Engineer: The target is endoribonuclease YbeY from Burkholderiaceae: MNKLPSIELQYASAALKNKVMSIASEKEIGQWAKKCFTNFGRITVRFINKAEAHDLNLFFRGFDKPSNVLTFPYHSKDEAIDADIVLCMPIVCLEAKVQGKSVKDHLAHLLIHGCLHAQGHDHMSKTQTKKMEALEIKLLASIGIGNPY

The starting antibody Fv, numbered sequentially along each chain, is: VH: DVQLQESGPSLVKPSQTLSLTCSVTGDSIKRGVWSWIRKFPGNRLEYMGYVLYFGGIDYNPSLKSRISITRDTSKNQYYLDLNSVTTEDTATYYCANDQLSYWGQGTLVTVSA VL: DIVLTQSPATLSVTPGNSVSLSCRASQSVGNFLHWYQQKSHESPRLLIKFASQSVSGIPSRFSGSGSGTDFTLSINSVETEDFGMYFCQQSEKSPFTFGGGTKLEIK

Analyst: Every structure and binding outcome here is computed, and none is measured.

Engineer: Tell me whether light F50D affects binding.

Analyst: It seems to: predicted binding weakens sharply. Light F50, in CDR-L2, rests against target F60, R61 and G62; with aspartate, the antibody has no reliable placement. A small charged group probably cannot replace that aromatic surface. The starting design remains the baseline.

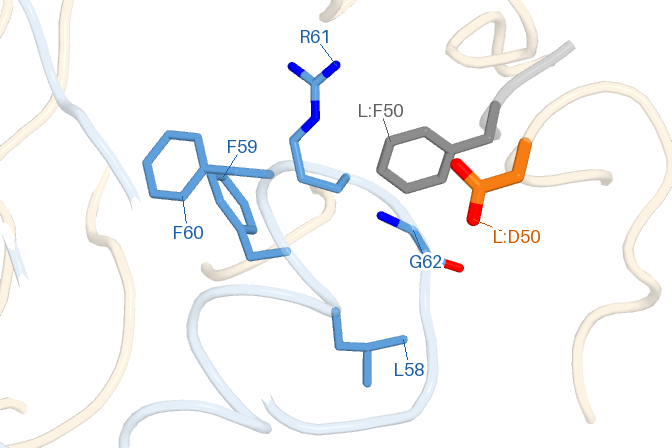
Light F50D beside target F60, R61 and G62, with the old side chain gray, the new one orange and target residues blue. These views use one predicted model apiece and draw its polar contacts as dashes; the discussion ignores those that don't recur across predictions.

Engineer: Is heavy R31N + heavy F54L + light F32P expected to increase affinity?

Analyst: No; a decrease is expected. Heavy N31 loses the salt bridge to target D55, and light P32 lets go of target R61. Heavy L54 keeps target R46 and D84 but misses the hydrophobic L56 and F72. Any of these losses could contribute.

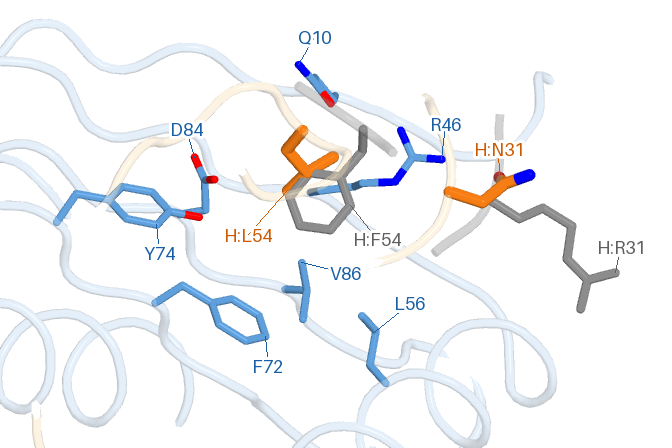
Heavy F54L + R31N, with target R46, L56, F72 and D84.

Engineer: Would heavy F54T + G56A + I57Y disrupt binding?

Analyst: Yes, predicted binding is severely disrupted, with no dependable pose. These CDR-H2 changes remove the heavy F54 ring and enlarge two residues that graze target Y74. Lost packing or crowding could be responsible.

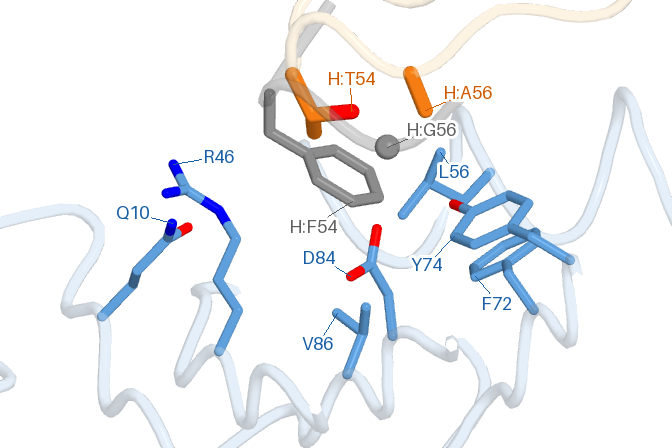
Heavy F54T + G56A near target L56, F72, Y74 and D84.

Engineer: Should heavy D98V + heavy L100P + light S94T go into the affinity-maturation round?

Analyst: Yes; it is predicted to boost binding and becomes the baseline. In CDR-H3, heavy D98 only brushes target F59, whereas valine packs against it, plausibly a better partner for a nonpolar ring. Heavy 100 makes no lasting contact either way, and light T94 just reaches target P73. No single change can take the credit.

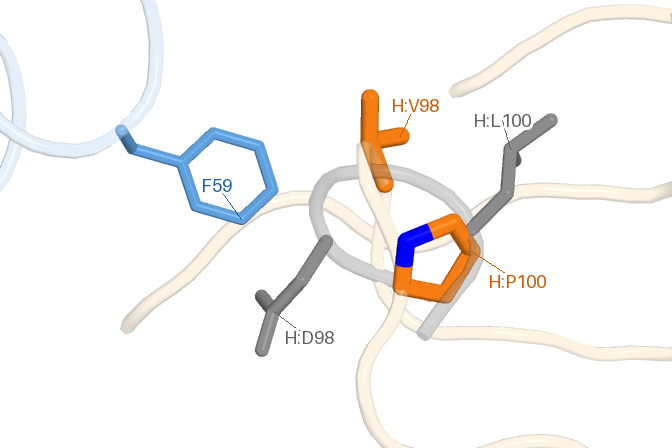
Heavy D98V + L100P with target F59.

Engineer: Does the heavy I57T + light Q53K + light K93E variant still hold onto the target as well?

Analyst: No, it is predicted to hold on far less well. Heavy 57 still grazes target Y74, light 53 still hydrogen-bonds to the target G62 backbone, and light 93 stays unengaged. Elsewhere, heavy R31 gains target A51 while light F50 loses target F60. That loss may matter, but the contacts hardly explain so large a drop.

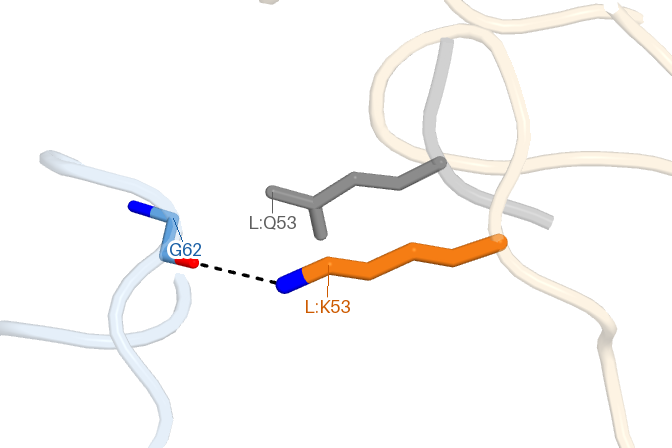
Light Q53K beside target G62.

Engineer: Which direction does affinity move with heavy G56D?

Analyst: Steeply downward in the prediction, leaving no trustworthy pose. The glycine lies at the edge of target Y74 and D84, so aspartate may crowd the site and repel D84.

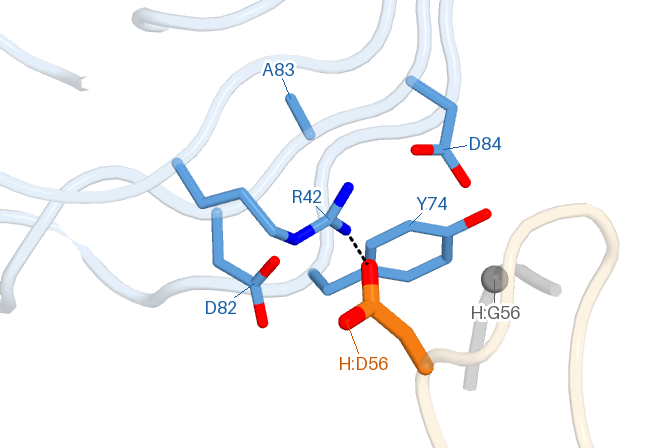
Heavy G56D near target Y74, D82 and D84.

Engineer: Tell me whether light F32Y affects binding.

Analyst: It doesn't appear to in the prediction. Either ring at this CDR-L1 position lies against target R61. Heavy K64 gains a hydrogen bond to the target Y74 backbone without evident benefit, and the baseline stands.

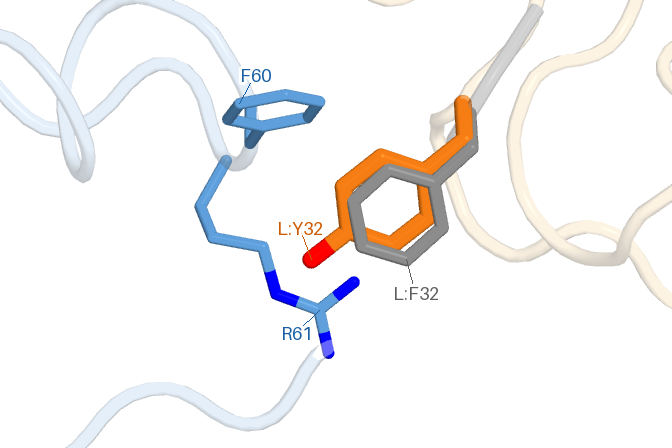
Light F32Y beside target F60 and R61.

Engineer: Is light F50D expected to increase affinity on the present baseline?

Analyst: No; a large decrease is expected again. Without the ring against target F60, R61 and G62, no convincing pose emerges. The positive charge of nearby target R61 apparently cannot rescue an aspartate.

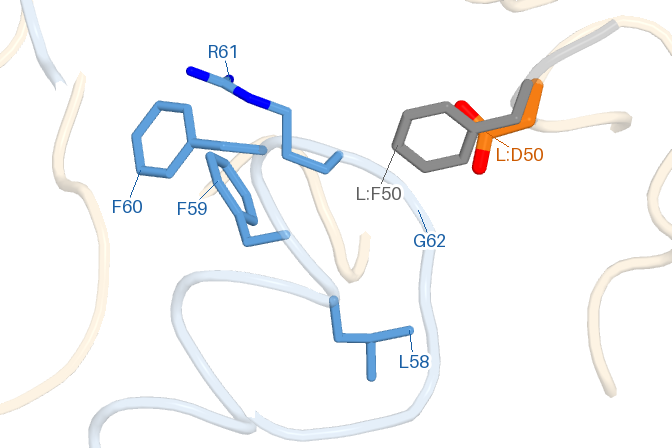
Light F50D with target L58 through G62.

Engineer: Would heavy N97D disrupt binding?

Analyst: No, predicted binding looks undisturbed, and the baseline stays. This CDR-H3 residue loses its faint contact with target F59, and heavy V33 and V98 also come off that ring, suggesting their packing there is dispensable.

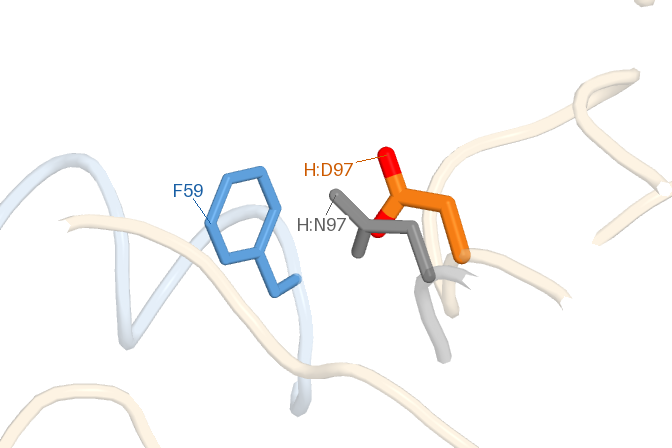
Heavy N97D near target F59.

Engineer: Should heavy Y53S go into the maturation round?

Analyst: No; it is predicted to undermine binding badly. Serine keeps this CDR-H2 position's hydrogen bond to target E52 but cannot reach target L56, so the ring's bulk probably matters. Heavy D58 also loses target Y74, and light Q53 its bond to target G62.

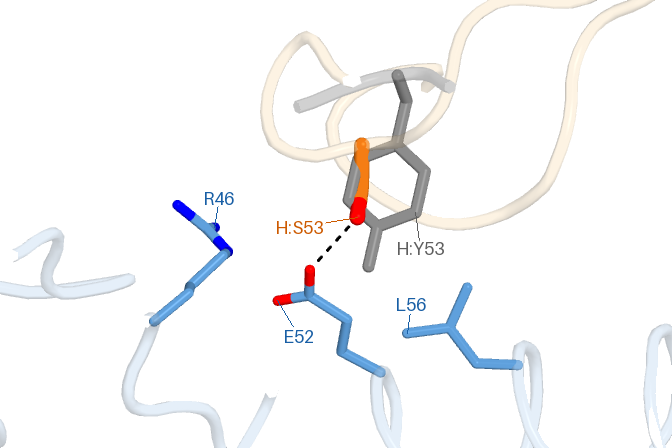
Heavy Y53S with target R46, E52 and L56.

Engineer: Does the light F32I variant hold on as well as the baseline?

Analyst: Yes, and even better by prediction, so it is carried forward. Isoleucine meets target R61 as phenylalanine does. The heavy K64 bond to target Y74 appears, but it also appears in neutral variants. A branched side chain may fit better, though the contacts don't show why.

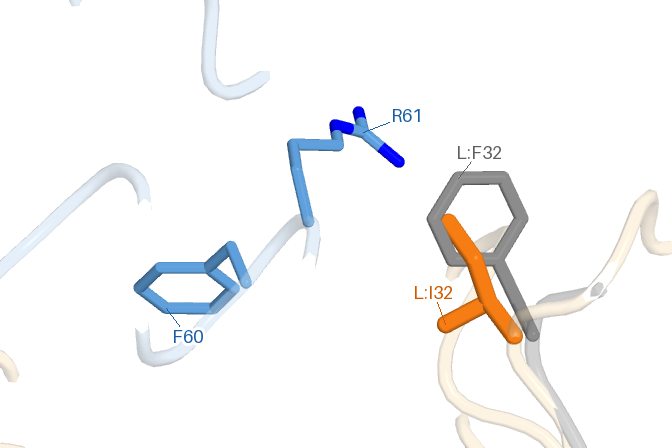
Light F32I beside target F60 and R61.

Engineer: Which way does affinity move with heavy V33S + light K93S + light F96W?

Analyst: Upward, as modelled, and all three join the baseline. Heavy S33 gives up target F59 and F60, while light W96, in CDR-L3, packs against F60, which the smaller phenylalanine only skims. Light 93 remains unengaged. Heavy V98 gains target F60 and heavy L52 gains target Y74, although heavy Y50 leaves F60 and heavy R31 loses its salt bridge. Repacking around target F60 may explain the joint gain.

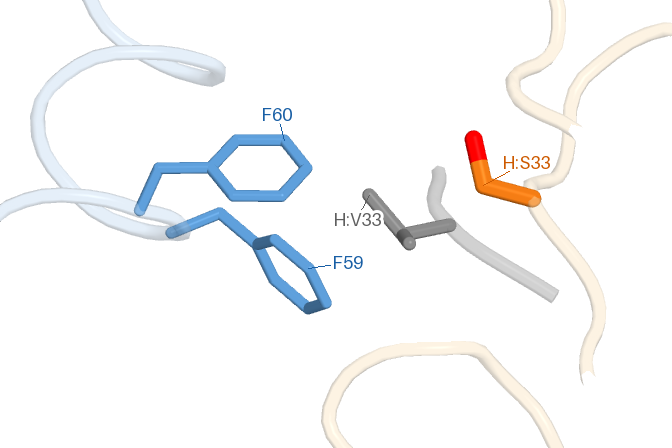
Heavy V33S near target F59 and F60.

Engineer: Tell me whether heavy D58S affects binding.

Analyst: It seems to: predicted binding improves, making this the baseline. Serine keeps this CDR-H2 position against target Y74 and adds a hydrogen bond to its backbone. Heavy Y50 and P61 gain packing with target Y74 and S76 respectively, and light T94 bonds to the target P73 backbone. A small neutral residue probably lets this loop settle closer, outweighing the lost salt bridge between heavy K64 and target E79.

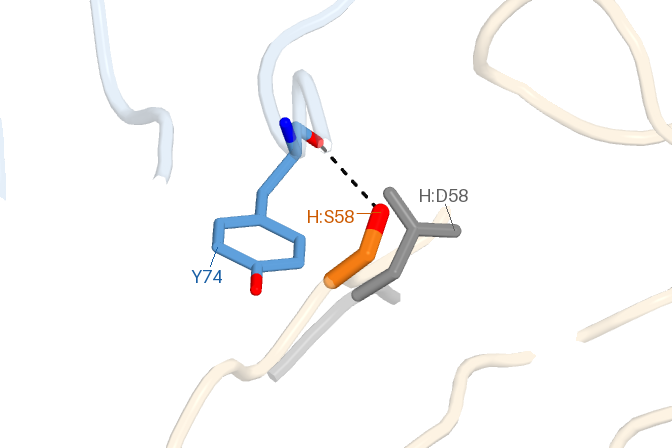
Heavy D58S beside target Y74.

Engineer: Is heavy S58N + light F50Y + light E92G expected to increase affinity?

Analyst: No; a decrease is expected. Heavy N58 loses the bond to the target Y74 backbone, light G92 loses a salt bridge to target R61, and light Y50 leaves target F60, R61 and G62 for L58. The pose shifts, taking heavy L52 off target F72 and Y74. The three effects cannot be separated here.

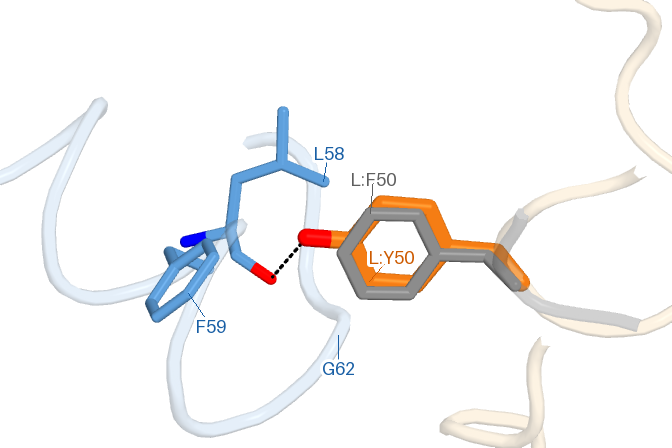
Light F50Y near target L58, F59 and G62, with the old binder laid onto the new pose.

Engineer: Would heavy F54W disrupt binding?

Analyst: No, modelled binding looks undisturbed. Tryptophan keeps the backbone hydrogen bond to target Q10 and the packing with target R46, L56 and F72. It trades packing against target D84 and V86 for a hydrogen bond to D84, apparently an even exchange. The baseline keeps phenylalanine.

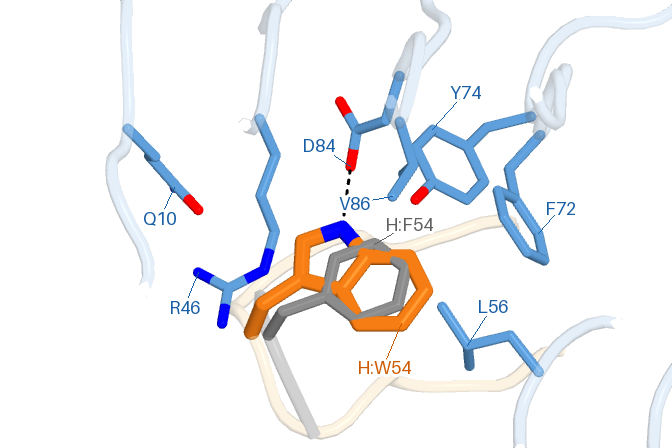
Heavy F54W among target Q10, R46, L56, F72, D84 and V86.

Engineer: Should light F50Y alone go into the maturation round?

Analyst: No; it is predicted to undermine binding. Tyrosine abandons target F60, R61 and G62 and only brushes L58 and F59. The pose shifts again, with heavy L52 losing target F72 and Y74. The site seems to accommodate the extra hydroxyl poorly.

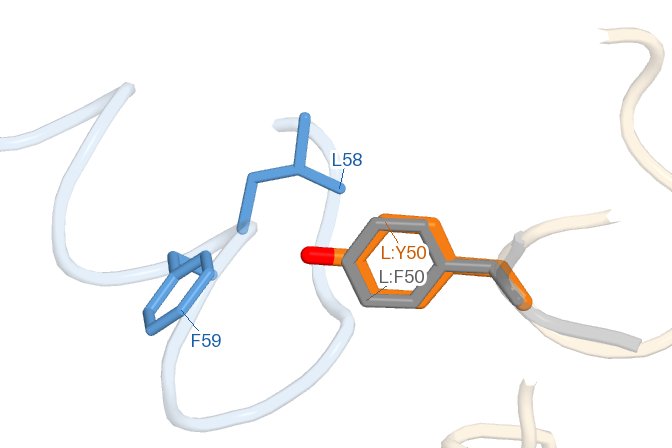
Light F50Y near target L58 and F59, with the old binder laid onto the new pose.

Engineer: Which design comes out best overall?

Analyst: The one carrying heavy V33S + D58S + D98V + L100P and light F32I + K93S + S94T + F96W. It is predicted to bind far better than the start, with a confidently modelled interface: VH: DVQLQESGPSLVKPSQTLSLTCSVTGDSIKRGSWSWIRKFPGNRLEYMGYVLYFGGISYNPSLKSRISITRDTSKNQYYLDLNSVTTEDTATYYCANVQPSYWGQGTLVTVSA VL: DIVLTQSPATLSVTPGNSVSLSCRASQSVGNILHWYQQKSHESPRLLIKFASQSVSGIPSRFSGSGSGTDFTLSINSVETEDFGMYFCQQSESTPWTFGGGTKLEIK

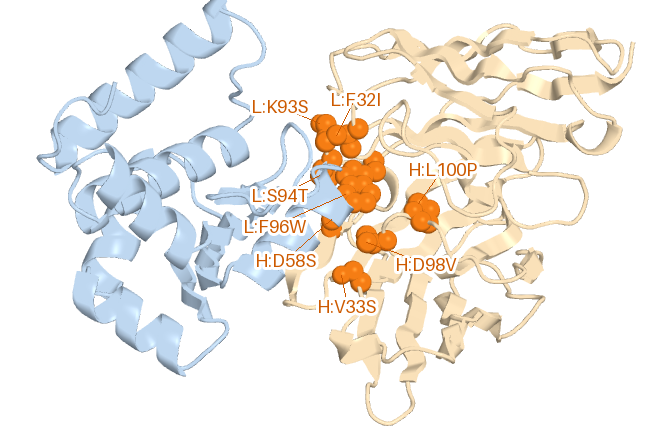
The final complex, with the target pale blue, the binder pale orange and side chains that differ from the start as orange spheres.

Engineer: What does this target want from a binder?

Analyst: Around target F59 to G62, the predictions favor nonpolar packing: phenylalanine at light 50, isoleucine at light 32, and light W96 with heavy V98, though those two are supported only within combined changes. Light Q53 adds a hydrogen bond and light E92 a salt bridge.

Across target L56 and F72, they favor heavy L52, tyrosine at heavy 53 and a large aromatic, phenylalanine or tryptophan, at heavy 54. Along target P73 to S76, the small hydroxyl residues heavy S58 and light T94 bond to the backbone.

They disfavor aspartate or tyrosine at light 50, serine at heavy 53, and aspartate in place of glycine at heavy 56. Shrinking heavy 54 also looks risky, though that evidence comes only from combined changes.